# Reshaping a nanobody against MutT

The surface our binder covers is a patchwork of strands, helices and loops, with greasy side chains lying among polar and charged ones. It belongs to the 8-oxo-dGTP diphosphatase MutT from the Patescibacteria group, and the binder is a nanobody. Every structure and every change in binding that I describe comes from computation, with nothing measured.

Here is the target: MFSMKRVAVAVIQHPENGRFLLVSSTSAYGEFTGFLYPPGGEIEEGETKQDALRRELREELDLEIEPIREIAETPGDVEGQITYWWECRVISGELKKSEELDNAGWFLREEMRELNIWPATEAFFREYIDVPRVVKEKEKV

And here is the starting nanobody, numbered sequentially along its chain: QVQLQESGGGLVQPGGSLRLSCAASGTTSGLNAMGWYRQAPGKERELVASILVFGTTYYAESVEGRFTISRDNVKNTLYLQMNSLKPEDTAMYYCRDISSNSWGQGTQVTVSS

In silico complex, binder last:
Amino acid sequence: MFSMKRVAVAVIQHPENGRFLLVSSTSAYGEFTGFLYPPGGEIEEGETKQDALRRELREELDLEIEPIREIAETPGDVEGQITYWWECRVISGELKKSEELDNAGWFLREEMRELNIWPATEAFFREYIDVPRVVKEKEKV
Amino acid sequence: QVQLQESGGGLVQPGGSLRLSCAASGTTSGLNAMGWYRQAPGKERELVASILVFGTTYYAESVEGRFTISRDNVKNTLYLQMNSLKPEDTAMYYCRDISSNSWGQGTQVTVSS
Repeated sequence: MFSMKRVAVAVIQHPENGRFLLVSSTSAYGEFTGFLYPPGGEIEEGETKQDALRRELREELDLEIEPIREIAETPGDVEGQITYWWECRVISGELKKSEELDNAGWFLREEMRELNIWPATEAFFREYIDVPRVVKEKEKV
Repeated sequence: QVQLQESGGGLVQPGGSLRLSCAASGTTSGLNAMGWYRQAPGKERELVASILVFGTTYYAESVEGRFTISRDNVKNTLYLQMNSLKPEDTAMYYCRDISSNSWGQGTQVTVSS
């Protein structure tokens, strides 16, 4: 029996245009080729979630980031995987994808609905971002 | 879709304080990033402060430590507390729903002795 896979991902929103940072892996195959998700990776033994996030963002995107807070824990897209979703911000660096990624870019939530997104990522955004609000309560008066 | 209305601008002496408010109305499909921008005469509009979906804030270097962005999601109102105001802060201040790219009409802040 293999150990449970613990993954941390960085939910990063651009402070000027509100876009979310998403990537796609060269290792995805078949119908999941090119599917997008927040950058991150497996938490190594003895590593904190925050240190894993800093390490993965440096390795994958050449970015220095600050982990701010954990938003959620969810099952991942792979059986036996737990995904930790963390709000992070970019401290420094220019986005430069590594060879293990097909794509890296900034996407509006509205654009994501027409893109190929991993199921766990779509579920996260639906639960934690897509919260409908009605701001016209004054009209009832 | 989202309508934004700024208030709280005015004339203030150097070292003074003002609190800007931005009331939002209309229908939104989710949580939005919000920001305050300013434009001085002869200059391009610049970001002053933003607050992202989960609450992380950003500030322009020129205002950090003096200005504070906040919001009240119950009242759907964005705030900018401006302390230790300088003549260089004189500008038209605009509220923006960054996620939907909606802008308010602006409120004038003038810092003069």

At the outset, the binder's CDR1 forms backbone hydrogen bonds with the target's I129, R133 and V135. CDR2 spans the target's Q13, P15 and E87 and reaches the hydrophobic residues around Y128, while CDR3 and the framework meet its E16 and N17. Each step makes substitutions in the best design so far and is compared with it.

## 1. L31Y and S50D

Once L31Y and S50D are in the sequence, predicted affinity is far lower. In CDR1, L31 starts with a backbone hydrogen bond to the target's I129, and in CDR2, S50 bonds to the backbone of the target's P15. The variant cannot be placed reliably. Tyrosine adds bulk, and aspartate cannot normally donate a hydrogen bond as serine does, so either may be responsible. We keep the starting design.

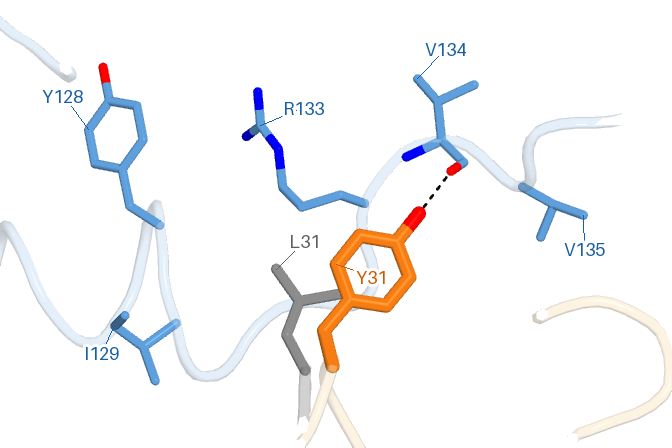
L31Y near the target's Y128, I129 and R133, with the old side chain gray, the new one orange and target residues blue. Throughout, dashed lines are the polar contacts of just the one model drawn; the discussion ignores those that don't recur across predictions.

## 2. T27D and T56V

Under T27D and T56V, the modelled affinity moves downward. T27 in CDR1 only grazes the target's R133 and V135, and aspartate finds no lasting partner. In CDR2, valine keeps the backbone bond from position 56 to the target's E87 and rests against I68 and R89, but gives up threonine's side-chain bond to E87. That missing hydroxyl may matter, although the binder also loses its G26 and N76 contacts with the target's V135. Neither substitution stays.

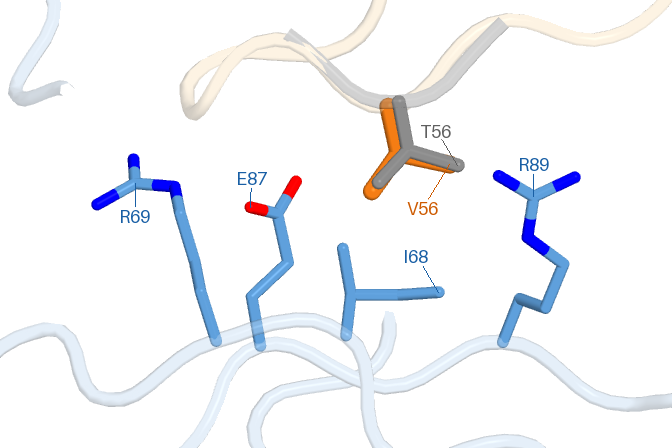
T56V beside the target's I68, R69, E87 and R89.

## 3. S50A and T56H

If this binder is edited by S50A and T56H, it is expected to bind much less strongly. Both CDR2 residues lose a hydroxyl, one bonded to the backbone of the target's P15 and the other to its E87. No dependable arrangement emerges, so we cannot separate those losses from the added bulk of histidine. We drop the pair.

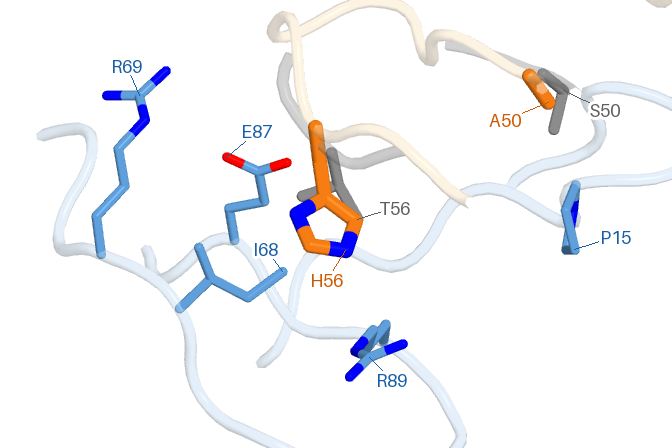
T56H and S50A with the target's P15, R69, E87 and R89.

## 4. S29F

The thing to know about S29F is that it leaves the predicted interaction about where it is. This CDR1 serine brushes the target's D130, V131 and P132, and phenylalanine merely brushes the latter two. Some backbone bonds disappear elsewhere without an evident cost. The ring seems to find nowhere to bury itself, and the starting design remains our reference.

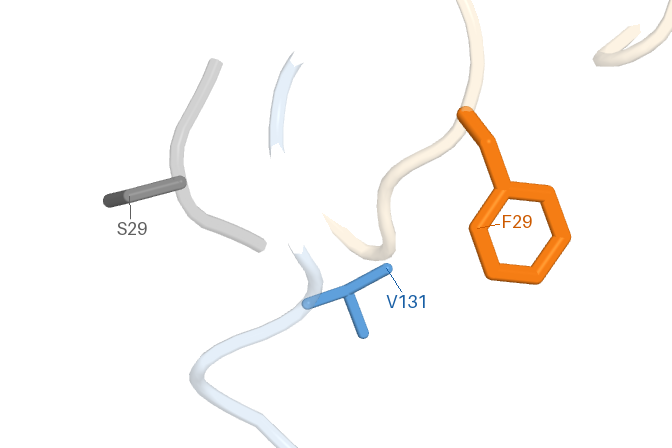
S29F near the target's V131, with the old binder laid onto the new pose.

## 5. T28Y

The way I see it, T28Y is a non-event for predicted binding. In CDR1, T28 makes a backbone hydrogen bond with the target's R133, whereas tyrosine leans against that arginine. The binder's T56 also loses its backbone bond to the target's E87. The gains and losses may roughly cancel, and we keep threonine.

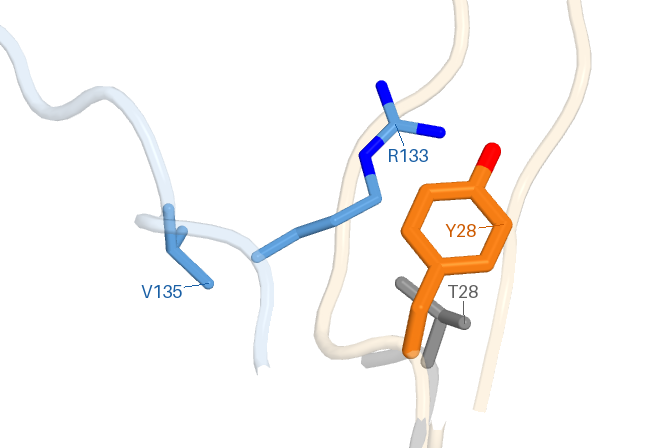
T28Y beside the target's R133 and V135.

## 6. S29F and G55D

Once S29F and G55D are in place, computed affinity is higher. F29 has no persistent contact. In CDR2, however, a glycine that skims the target's R69 and E87 becomes an aspartate that forms a salt bridge with its R133. The binder's L31 also meets the target's V131, while contacts with V135 fall away.

Since S29F alone changes little, I infer that the aspartate contributes most, plausibly through its negative charge. Both substitutions enter the best design so far.

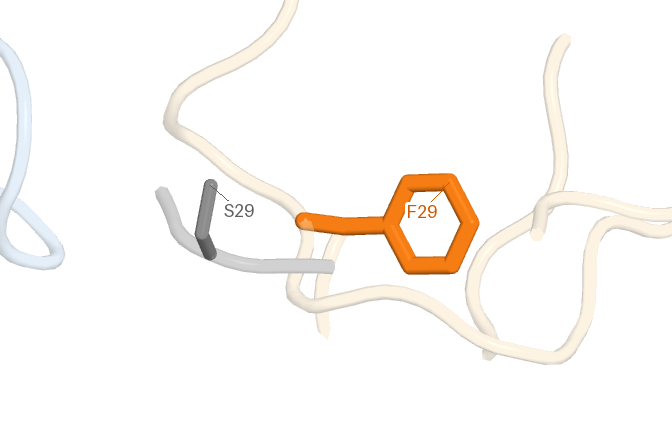
S29F with the old binder laid onto the new pose, and no target residue close enough to be drawn.

## 7. L52I

Under L52I, the predicted affinity moves upward. Leucine and isoleucine at this CDR2 position both lie against the target's Q13 and P15, but the binder as a whole shifts. Its V53 now reaches the target's I129, while framework residues Y37 and L47 let go of the target's E16. Branching closer to the backbone may seat CDR2 more snugly. We carry L52I forward.

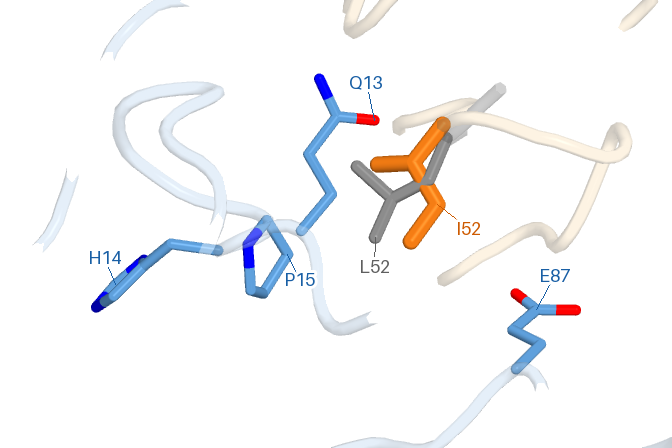
L52I against the target's Q13, H14, P15 and E87.

## 8. L31F and S99D

With L31F and S99D, this binder is predicted to hold the target far less strongly. L31 now sits against the target's D130 and V131, whereas phenylalanine only skirts Q13 and I129. In CDR3, S99 and its replacement both make glancing contact at most. The framework regains the target's E16, but the binder's F54 loses the target's Y128. Disturbed hydrophobic contacts could explain this, though the new charge may share the blame. We keep neither.

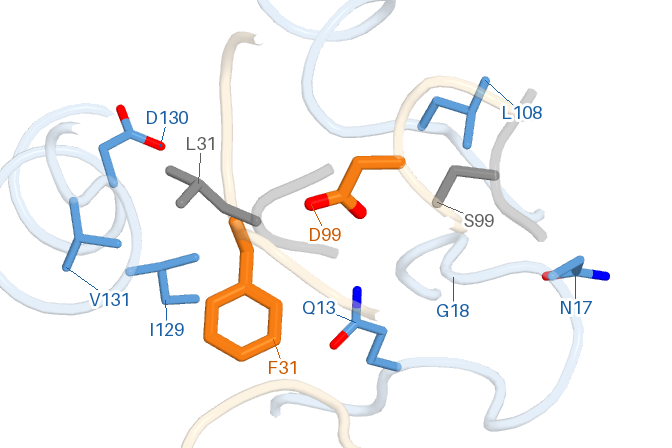
L31F and S99D among the target's Q13, N17, I129, D130 and V131.

## 9. L31A and F54L

The thing to know about L31A with F54L is that the pair greatly weakens the modelled interaction. Before the change, L31 meets the target's D130 and V131. F54, in CDR2, nestles among its V11, I71, E87, F124, Y128 and I129, with a backbone bond to R69. Afterwards, the binder's position is uncertain. Both side chains shrink, probably leaving space unfilled, and we discard them.

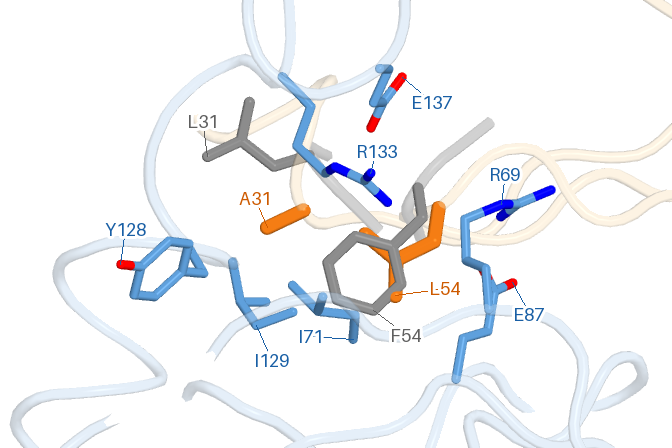
F54L and L31A with the target's R69, I71, E87, Y128 and I129.

## 10. G30P and N32I

As I read it, G30P with N32I is a gain for predicted binding. Both lie in CDR1. G30 has no regular partner, but proline rests on the target's D130. N32 hardly reaches the target's Q13, F20 and I129, but isoleucine settles against F20, R109 and I129. The binder's I52 loses the target's P15.

Proline may steady the loop, and isoleucine plausibly suits these largely greasy neighbours better than an amide does. We cannot divide the credit, and both join the best design so far.

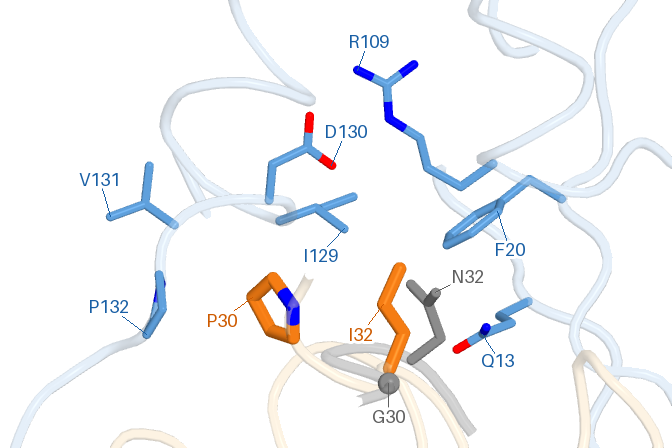
N32I and G30P near the target's F20, R109, I129 and D130.

## 11. V53A and F54L

Once V53A and F54L are in the sequence, expected affinity is much lower. Alanine keeps the backbone bond to the target's Q13 but no longer presses against that residue. Leucine retains the target's I71, E87 and I129, yet loses V11, F124, Y128 and the backbone bond to R69. The binder's I32 also leaves the target's F20. The smaller CDR2 side chains appear to underfill the site, and we set them aside.

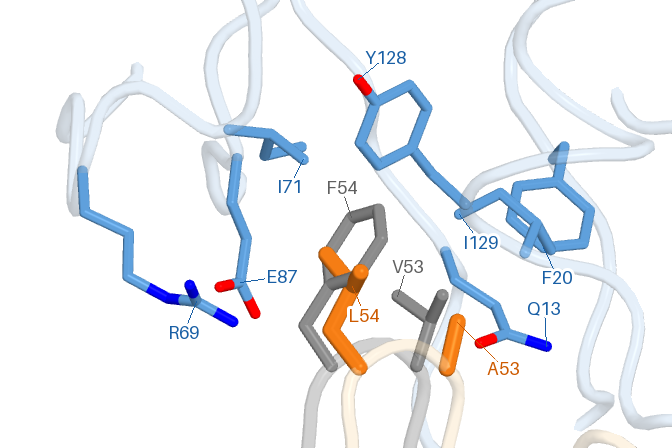
F54L and V53A with the target's Q13, F20, I71, Y128 and I129.

## 12. F54N and D55G

Under F54N and D55G, computed affinity falls steeply. A small polar amide replaces the ring in the target's hydrophobic pocket, and the neighbouring aspartate, which by now only brushes the target's R69, disappears. No trustworthy complex results. Either change could be costly, and neither is kept.

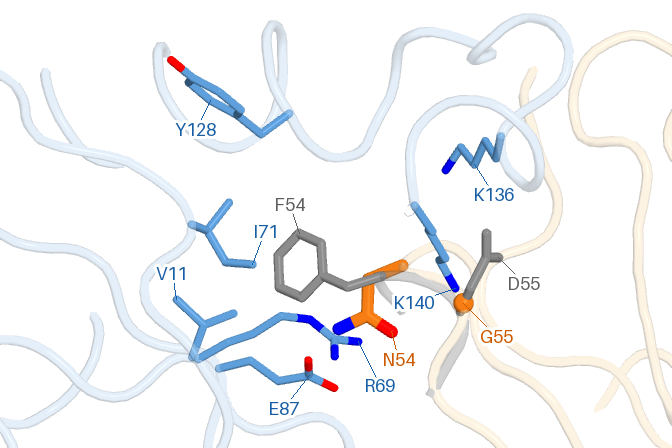
F54N and D55G near the target's V11, R69, I71 and Y128, with the variant laid onto the earlier design's pose.

## 13. F54L

If this binder is edited by F54L alone, it is predicted to bind far less strongly. Where phenylalanine has a well-defined seat, the leucine variant cannot be located with confidence. This isolates position 54 and suggests that being hydrophobic is not enough: the pocket seems to need the size and flat shape of the ring. F54 stays.

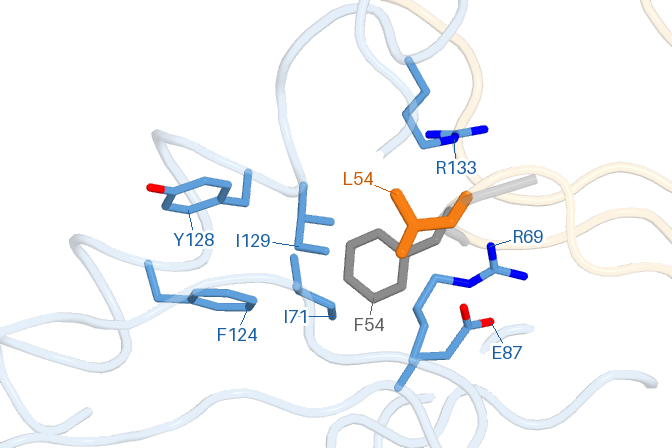
F54L among the target's I71, E87, F124, Y128 and I129.

## 14. F54E

What matters about F54E is that it severely weakens the predicted interaction. Again, the ring's contacts give way to an uncertain placement. Glutamate likewise lacks the ring, and it would bring a negative charge into greasy surroundings beside the target's own E87, which probably adds a further penalty. We keep phenylalanine.

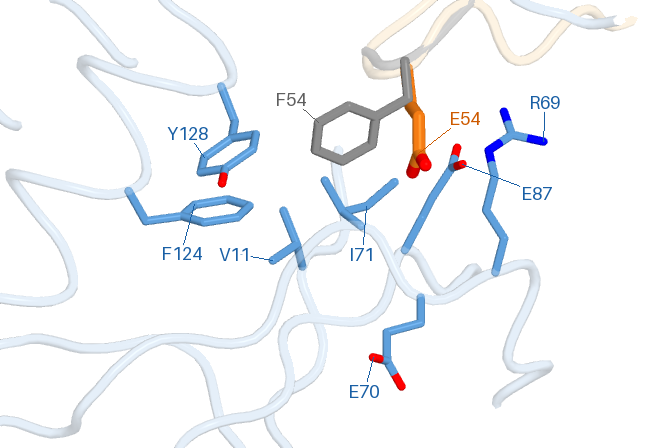
F54E near the target's V11, I71, E87, F124 and Y128, with the variant laid onto the earlier design's pose.

## 15. I52V and I98F

The way I see it, I52V with I98F is a wash for modelled binding. Valine keeps CDR2's contact with the target's Q13. In CDR3, phenylalanine adds the target's G18 to the E16 and N17 that isoleucine already meets. The binder's L47, S50 and Y58 gain contacts, while its F54 loses the target's V11 and the bond to R69. These changes may offset each other, and both isoleucines remain.

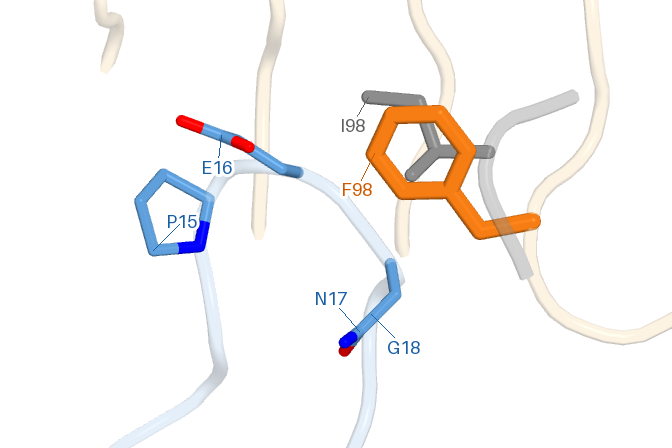
I98F over the target's P15, E16, N17 and G18.

## 16. F29Y and S99A

Once F29Y and S99A are made, predicted affinity is lower. F29 in CDR1 now lies against the target's R113, and tyrosine does the same. In CDR3, serine and alanine both make only faint contact near the target's N17 and L108. The contacts do not explain the decline, and we keep neither substitution.

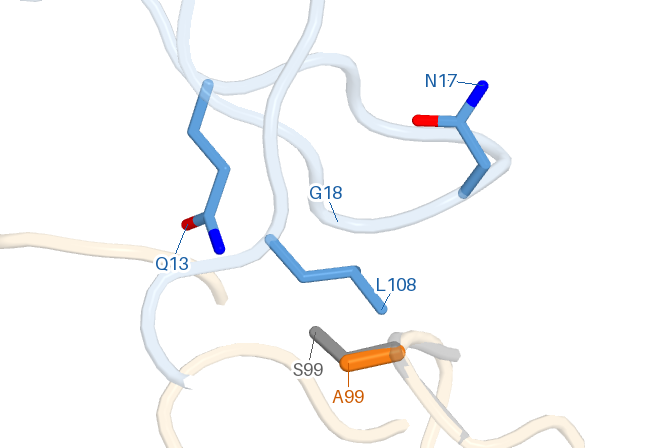
S99A near the target's Q13, N17, G18 and L108.

## 17. F54L and S99T

Under F54L and S99T, expected affinity drops sharply. F54's pocket contacts and S99's light ones give way to a complex too uncertain to interpret. Because F54L does this by itself, we learn only that threonine in CDR3 does not rescue it. The best design so far is unchanged.

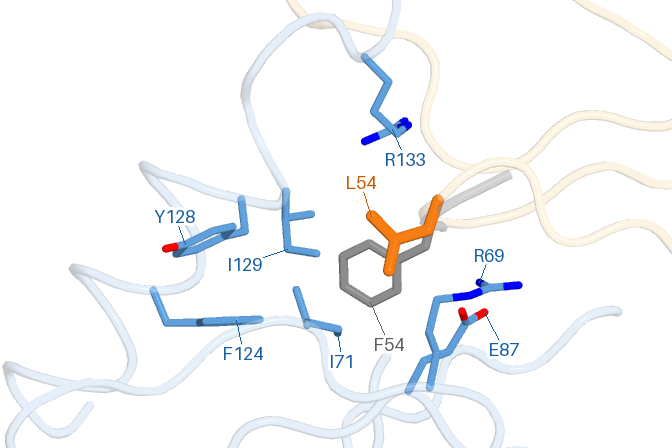
F54L with the target's R69, I71, F124, Y128 and I129.

## 18. D55G

If this binder is edited by D55G, it is predicted to bind much less strongly. The aspartate only grazes the target's R69, and glycine has no stable contact. Yet the whole binder shifts: its F29 leaves the target's R113 and its I32 leaves R109, while L47, S50 and Y58 gain contacts.

The salt bridge from step 6 is already absent before this substitution, so it cannot be the explanation. I suspect that aspartate helps hold the loop's shape or the binder's orientation. We keep D55.

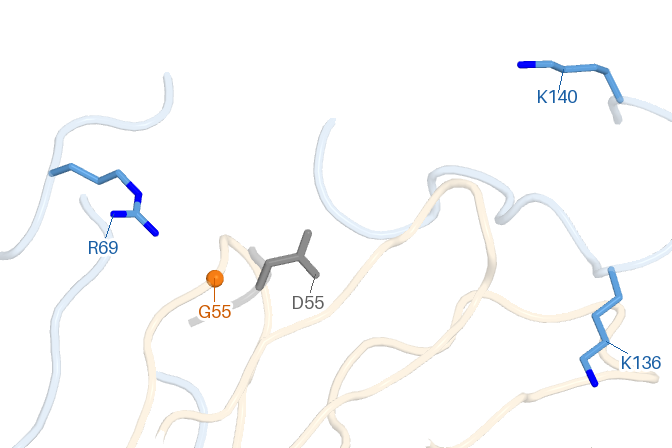
D55G near the target's R69, K136 and K140.

## The design we arrive at

The best design overall comes from step 10 and carries S29F, G30P, N32I, L52I and G55D. It is predicted to bind far better than the start, with a confidently modelled interface.

Its sequence is: QVQLQESGGGLVQPGGSLRLSCAASGTTFPLIAMGWYRQAPGKERELVASIIVFDTTYYAESVEGRFTISRDNVKNTLYLQMNSLKPEDTAMYYCRDISSNSWGQGTQVTVSS

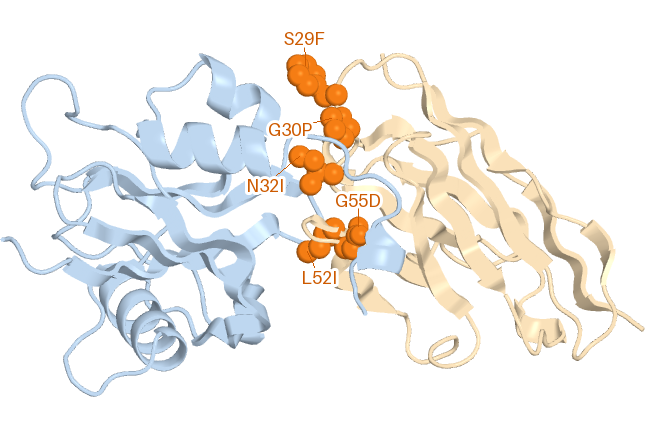
The whole final complex, with the target pale blue, the binder pale orange and side chains that differ from the start as orange spheres.

## What this target wants

Above all, the predictions favor phenylalanine at binder position 54, filling the pocket lined by the target's V11, I71, F124, Y128 and I129. Around it, they favor branched hydrophobic residues: I52 against the target's Q13, V53 against its F20 and I129, and I32, introduced together with P30, against F20 and R109. They also favor aspartate at 55, despite its sparse contacts.

At the margins, the favored design has T56 hydrogen-bonded to the target's R69 and E87, F29 against its R113, Y58 against P15, and I98 against E16 and N17.

The predictions argue against a smaller or charged residue at 54 and against glycine at 55. They also suggest caution at binder positions 31, 50, 56 and 99, although those are only changed in pairs. Extra aromatic rings at the edge bring no predicted gain by themselves, so the advantage seems to lie in filling the hydrophobic centre and keeping the loops seated around it.